The target is the bacterial co-chaperonin GroES.

Target sequence: MKIRPLDDRVVVEPSEPEEKTAGGIVLPDTAREKPLHGKVIAAGPGKLLEKSGERGKMSVKVGDTVIYGKYSGTEVELEGEKYVILRESDILAIQE

Starting minibinder: SMYIKEYRRMMEGMSDAELYKFLDDAMDEAMRMLKNGEVSSKELLAMFDFLTDHEEELDARANQ

Modelled complex:
């Protein structure tokens, strides 16, 4: 089942946290404050613009790698896979 | 599920403008319910499918 987000929502598959490096570095608890990375797997049709009745253009597309805040959006697990559902405004940057 | 039946009941008699707002709000509420443990991920997916299907129907009607 594919997730089909409404309006300006974006479905992101989070990147795995950095693994322990060859130097044995373990991420500290403060790593919870770092922005997260993820790949866009679905994007909504855009925010409905009430004044025109048209939808706003989405700034992201499927396949983009995006950066978002650690506590942004809602995490959901579907069919054993973890996803985060964000509003477009929750996305801090697109990594090209 | 009980939530989808409730959505149908609440949507009865709404205008298209009211429906667009309702669907957007309902999606946010469904995600809040997941965060609070009120629904499972499986229930959330079913709610999402229902809400998205109806918005697609609305969009199709608006384009006619």
């Amino acid at each position: 089942m594919k997730i089909r987000p409404l309006d300006d929502r974006v479905v992101v598959e989070p990147s795995e946290p950095e693994e322990k490096t060859a130097g044995g570095i373990v991420l500290p608890d403060t790593a919870r404050e770092k922005p997260l990375h993820g790949k866009v797997i679905a994007a909504g049709p855009g925010k409905l613009l009430e004044k025109s009745g048209e939808r706003g253009k989405m700034s992201v597309k499927v396949g983009d790698t995006v950066i978002y805040g650690k506590y942004s959006g809602t995490e959901v697990e579907l069919e054993g896979e973890k996803y985060v559902i964000l509003r477009e405004s929750d996305i801090l940057a697109i990594q090209e | 599920s009980m939530y989808i039946k409730e959505y149908r009941r609440m949507m009865e008699g709404m205008s298209d403008a009211e429906l667009y707002k309702f669907l957007d709000d309902a999606m946010d509420e469904a995600m809040r319910m997941l965060k609070n443990g009120e629904v499972s991920s499986k229930e959330l997916l079913a709610m999402f499918d229902f809400l998205t299907d109806h918005e697609e129907e609305l969009d199709a009607r608006a384009n006619q």

All structures and outcomes here are computed predictions, judged at the interface rather than measured.

Round 1 makes Ser41Phe + Asp49Glu in binder helix 3. Ser41 hydrogen-bonds to the backbone of target Glu77, while Asp49 touches target Met1 and forms a salt bridge with target Arg4. Predicted affinity is far lower, and the start remains the working design. No reliable complex emerges; a bulky ring may fit poorly at a small polar site, but either mutation could be responsible.

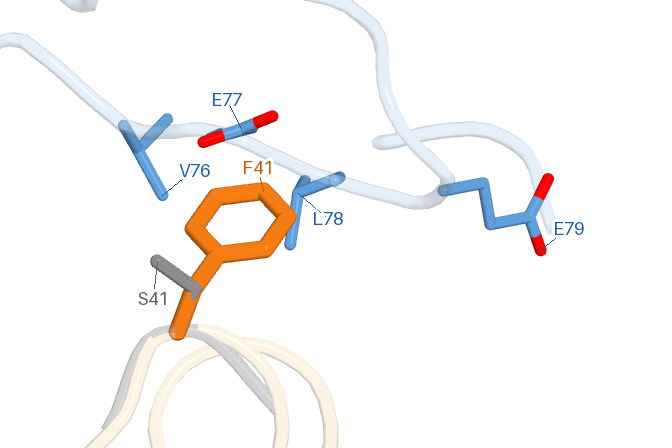
Ser41Phe overlaid on the earlier pose, with the old side chain gray, the new one orange and target Val76, Glu77, Leu78 and Glu79 blue. In every panel, a dashed line is a polar contact in that particular model; some don't hold up in repeat predictions, and the text doesn't count them.

Round 2 tries Thr52Asp in helix 3, where the threonine lies against target Arg4 and hydrogen-bonds to its backbone. The variant is far inferior by the score and has no dependable placement. Even near an arginine, a carboxylate probably pays too much to shed water against the target's backbone.

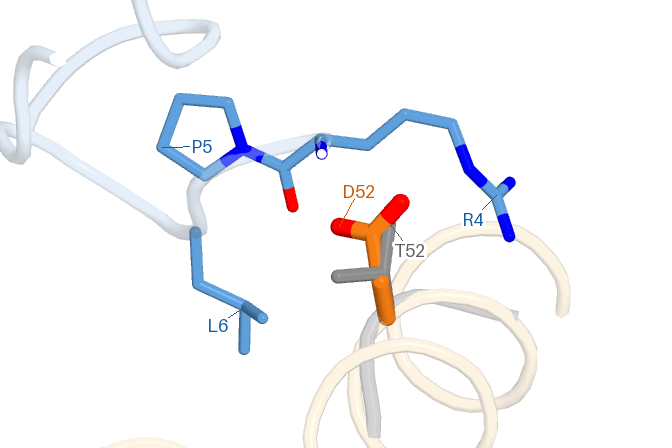
Thr52Asp overlaid on the earlier pose, beside target Arg4, Pro5 and Leu6.

Round 3 combines Asp28Tyr + Phe48Tyr. Asp28, in helix 2, pairs with target Arg9 and Arg87; Phe48, in helix 3, rests on target Ile3 and Ile85. Predicted affinity falls steeply, and the binding mode is uncertain. Losing the salt bridges or pushing a hydroxyl into a nonpolar patch could each explain this.

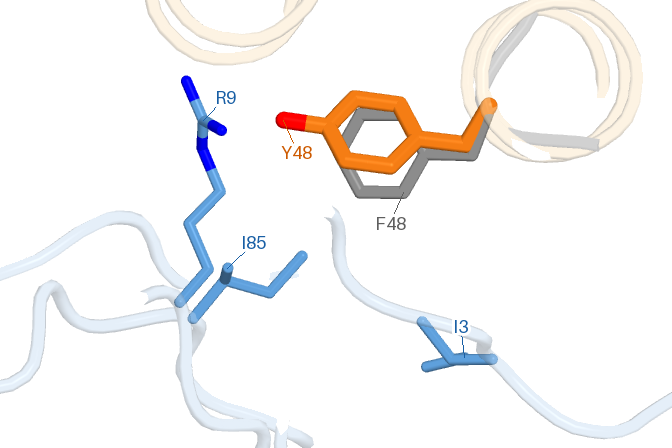
Phe48Tyr overlaid on the earlier pose, with target Ile3, Arg9 and Ile85.

Round 4 introduces Met31Glu + Ser41Asn. Met31, in helix 2, lies against target Arg9, Thr74 and Ile85, and Ser41 bonds to the backbone of target Glu77. The pair is superior by the score and becomes the working design.

Glu31 forms a salt bridge with target Arg9 and a hydrogen bond to target Thr74, while Asn41 keeps the backbone bond and adds packing against target Glu77. Elsewhere, binder Lys35 bonds to the backbone of target Gly73 and binder Phe48 reaches target Pro5 and Leu6, though binder Leu34 loosens from target Val76. Better polar pairing plausibly helps, but neither mutation can be credited alone.

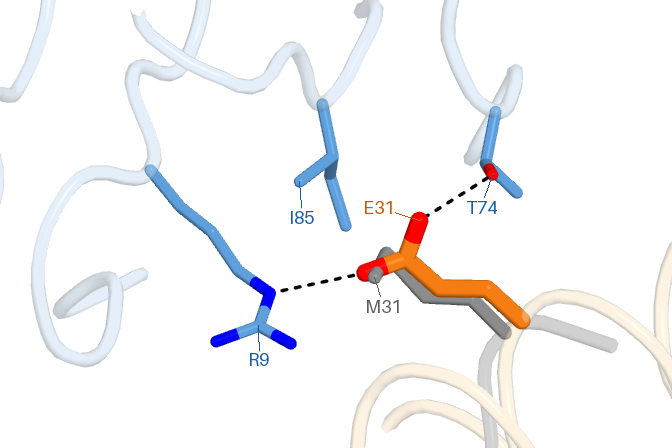
Met31Glu with target Arg9, Thr74 and Ile85.

Round 5 makes Asp53Thr + Glu55Arg in helix 3. Asp53 pairs with target Arg4. Glu55 pairs with target Arg55, touches target Leu6 and bonds to the backbone of target Asp7, close to that residue's like charge. Predicted affinity is much lower, with no trustworthy pose. Removing acids and adding a positive charge probably suits this arginine-rich region poorly.

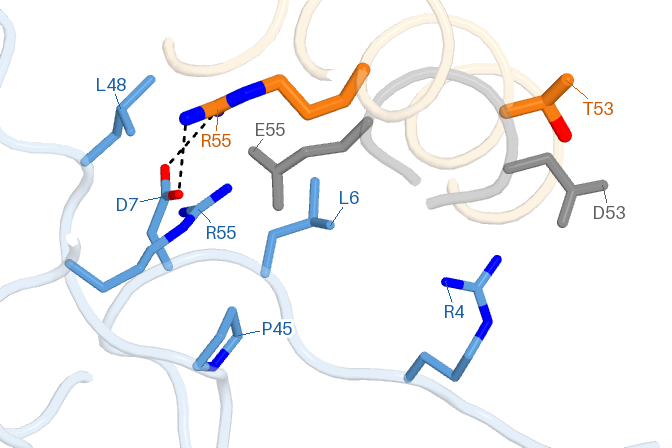
Asp53Thr + Glu55Arg near target Arg4, Leu6, Asp7 and Arg55.

Round 6 tests Tyr20Asp + Glu56Trp. Tyr20, in helix 2, leans on target Leu48, and Glu56, in helix 3, packs and pairs with target Arg4. By the score, the result is far inferior. Its contacts cannot be read reliably, but giving up both nonpolar packing and a salt bridge is a likely cause.

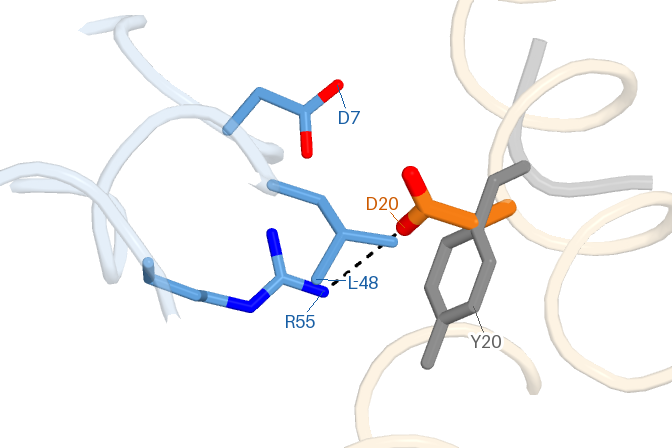
Tyr20Asp with target Asp7, Leu48 and Arg55.

Round 7 brings Leu23Ile + Asp53Gln. Leu23, in helix 2, only grazes target Leu6, while Asp53 has its salt bridge to target Arg4. Predicted affinity is far lower, and the binder finds no settled position. Lost charge pairing would also fit round 5, although a beta-branched isoleucine could disturb the helix.

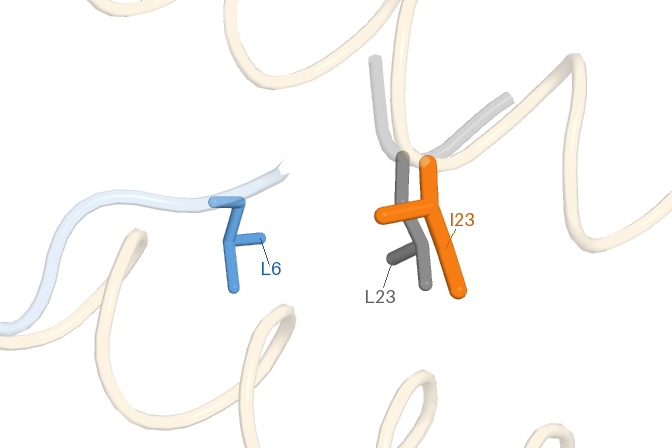
Leu23Ile beside target Leu6.

Round 8 applies Glu31Gln + Lys35Leu in helix 2. Both old residues contact target Thr74; Glu31 also pairs with target Arg9, and Lys35 bonds to the backbone of target Gly73. The score marks this variant as far inferior, and no convincing complex forms. Glutamine lacks the charge and leucine the side-chain hydrogen-bond donor, which probably undoes this polar network.

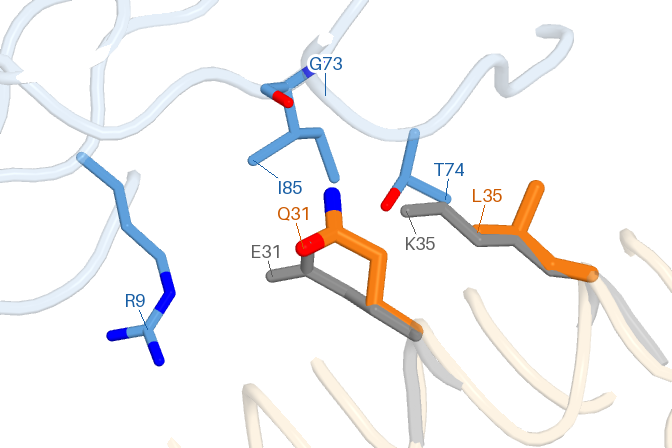
Glu31Gln + Lys35Leu overlaid on the earlier pose, with target Arg9, Gly73, Thr74 and Ile85.

Round 9 makes Leu34Asn + Asp59Lys. Leu34, in helix 2, brushes the target strand from Thr74 to Val76, and Asp59, in helix 3, pairs with target Arg55. Predicted affinity drops sharply, leaving the placement unclear. Reversing a charge that faces arginine is a natural suspect, though it is not tested alone.

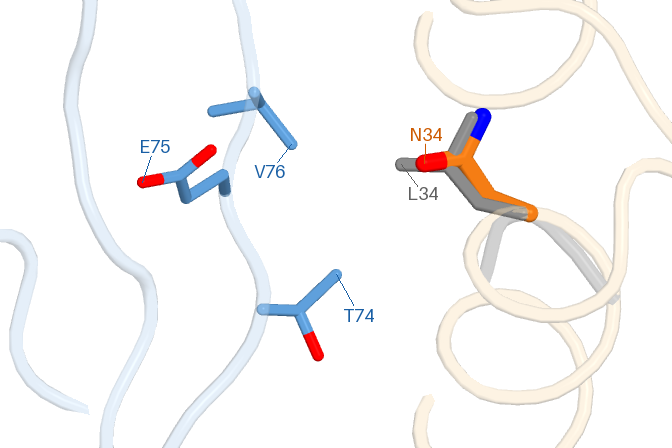
Leu34Asn overlaid on the earlier pose, beside target Thr74, Glu75 and Val76.

Round 10 tries Ala17Arg + Lys21Arg at helix 2 positions that make no lasting contact with the target. Predicted affinity is higher, and both mutations join the working design. Arg17 just reaches target Glu50, while Arg21 still has no consistent partner. Long-range attraction may contribute, but the contacts do not explain the gain.

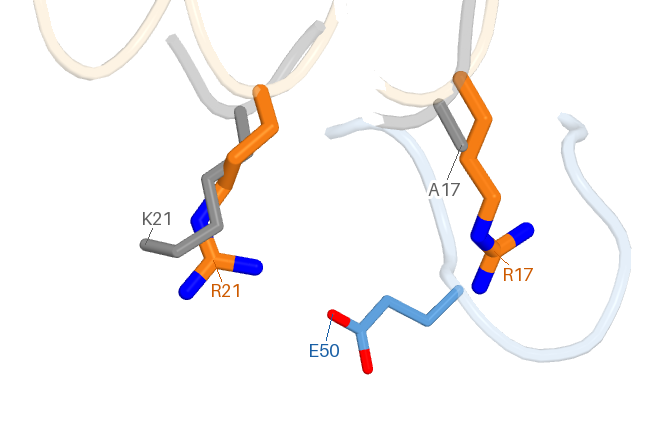
Ala17Arg + Lys21Arg with target Glu50.

Round 11 combines Arg17Lys + Phe48Glu. Arg17 skims target Glu50, and Phe48 sits against target Ile3, Arg4, Pro5, Leu6 and Ile85. The variant is far inferior by the score, with no credible pose. Burying a charge where an aromatic ring fitted seems a likelier cause than exchanging basic residues at the rim.

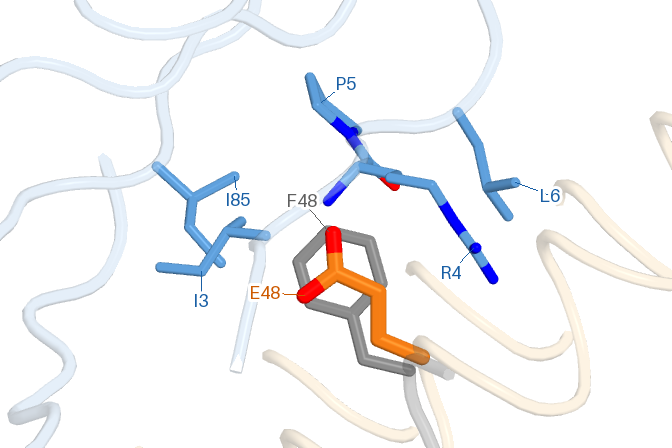
Phe48Glu among target Ile3, Arg4, Pro5, Leu6 and Ile85.

Round 12 makes Tyr20Gln alone, replacing the ring that rests on target Leu48. Predicted affinity is far lower, and the complex is poorly defined. Since glutamine is neutral, the trouble appears to be lost nonpolar surface, which also fits the aspartate of round 6.

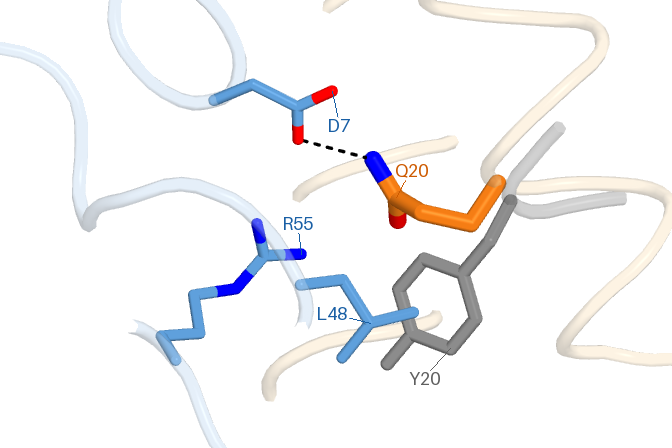
Tyr20Gln with target Asp7, Leu48 and Arg55.

Round 13 tests Arg17Leu + Asp24Asn in helix 2. Arg17 lightly contacts target Glu50. Asp24 forms salt bridges with target Arg9 and Arg87 and a backbone hydrogen bond with the former, but sits near the negative target Asp7. The pair proves far inferior by the score. Leu17 lies against target Glu50, while Asn24 touches target Asp7 and hydrogen-bonds to target Arg9. Charge attraction is lost at both sites, and the contacts do not reveal which loss matters.

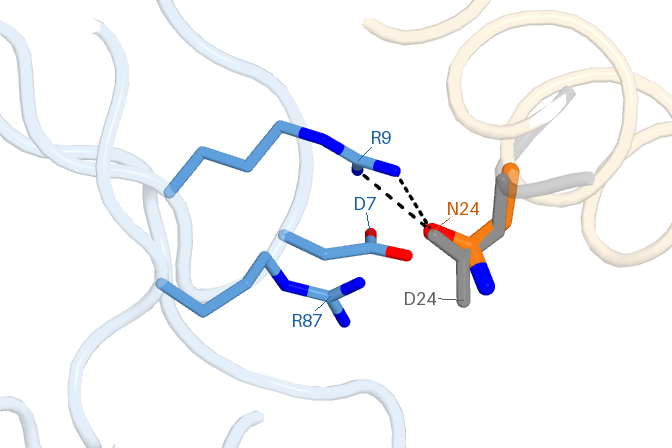
Asp24Asn with target Asp7, Arg9 and Arg87.

Round 14 introduces Leu44Phe in helix 3, where the leucine scarcely reaches target Val76. Predicted affinity is higher, so the working design takes the mutation. Phe44 covers target Val76 and Ile85, binder Leu34 settles onto target Thr74 and Val76, and binder Thr52 meets target Leu6. The larger ring probably fills spare nonpolar space. That apparently outweighs the loss of binder Glu31's hydrogen bond to target Thr74 and of binder Phe48's packing against target Arg4 and Leu6.

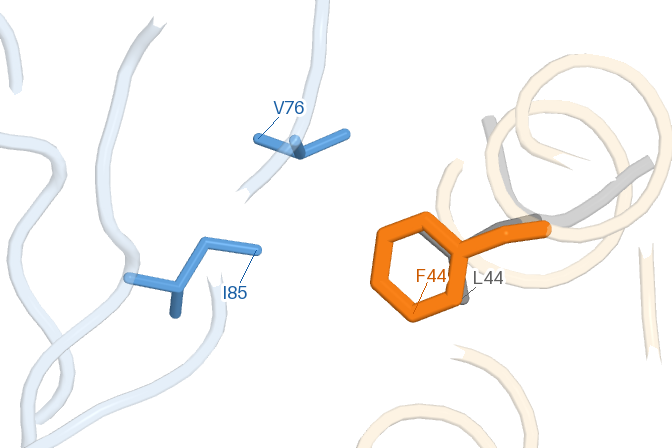
Leu44Phe with target Val76 and Ile85.

Round 15 makes Asp24Asn + Thr52Ala. Asp24 still pairs with target Arg9 and Arg87 beside target Asp7, and Thr52 now rests on target Leu6. This variant is superior by the score and becomes the working design.

Asn24 gives up the salt bridges but hydrogen-bonds to target Arg9 and lies against target Asp7 without charge repulsion. Ala52 makes only glancing contacts, and binder Phe48 regains target Leu6. Relieved repulsion or extra room may explain the gain. Asp24Asn also appears in round 13, so its companion mutation or the newly added Phe44 evidently matters.

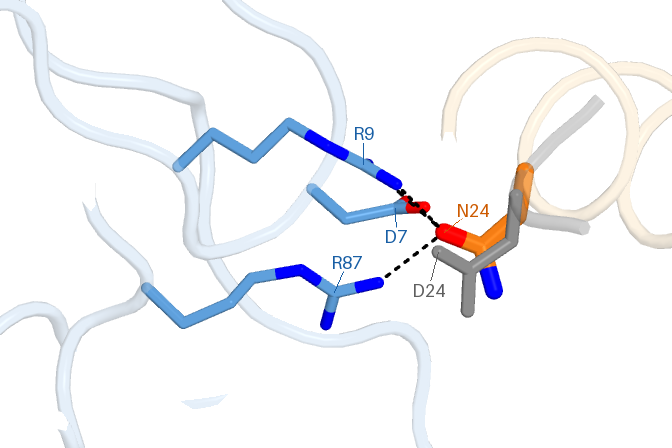
Asp24Asn beside target Asp7, Arg9 and Arg87.

Round 16 tries Tyr20Ile + Glu55Gln. Tyr20 contacts target Leu48; Glu55 now pairs with target Arg4 and Arg55 while touching target Leu6 and Asp7. Predicted affinity is essentially unchanged, and the working design stays. Ile20 preserves the nonpolar contact. Gln55 loses the salt bridges but lies against target Leu6 and Arg55 and adds a hydrogen bond to target Asp7. Binder Arg21 gains a salt bridge to target Glu50 as binder Asp59 loses one to target Arg4, so gains and losses may cancel.

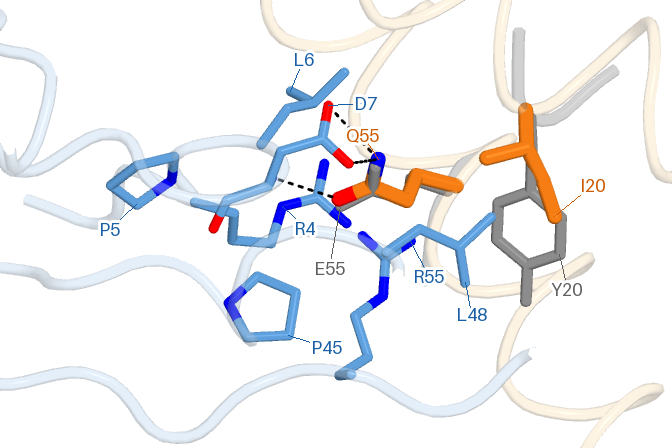
Tyr20Ile + Glu55Gln near target Arg4, Leu6, Asp7, Leu48 and Arg55.

The best design is that of round 15, carrying Ala17Arg + Lys21Arg + Asp24Asn + Met31Glu + Ser41Asn + Leu44Phe + Thr52Ala. Its predicted affinity is far higher than the start's, and its interface is modelled with confidence.

Final sequence: SMYIKEYRRMMEGMSDRELYRFLNDAMDEAERMLKNGEVSNKEFLAMFDFLADHEEELDARANQ

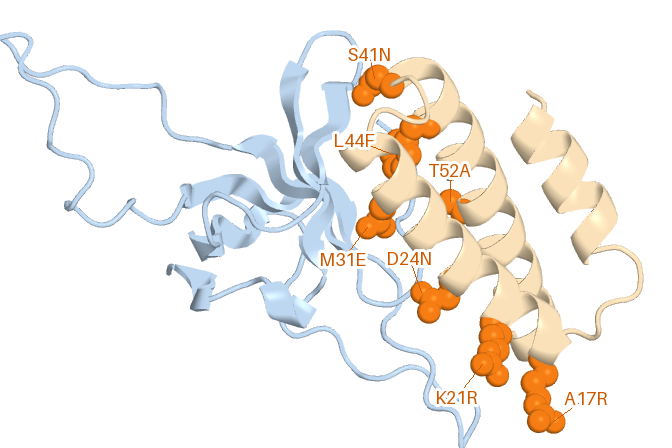
The final complex, with the target pale blue, the binder pale orange and side chains that differ from the start as orange spheres.

Against GroES, the predictions favor a nonpolar core flanked by matched polar groups. Phenylalanines at binder positions 44 and 48 together cover target Ile3, Pro5, Leu6, Val76 and Ile85, supported by binder Met27, Leu34, Leu45 and Leu51. Binder position 20 appears to need nonpolar surface, as tyrosine or isoleucine offers, against target Leu48, and position 52 suits a small, uncharged residue.

Around that core, binder acids at 28 and 31 meet the target's Arg9 and Arg87 patch, and those at 55 and 59 meet target Arg4 and Arg55. Near target Asp7, neutral amides can serve at binder positions 24 and 55, depending on the accompanying mutations. Binder Lys35 and Asn41 supply hydrogen bonds to the target's backbone. The predictions disfavor polar or charged groups in the core, positive charges facing the target's arginines, and variants that remove binder Asp53, although most of this evidence comes from paired mutations.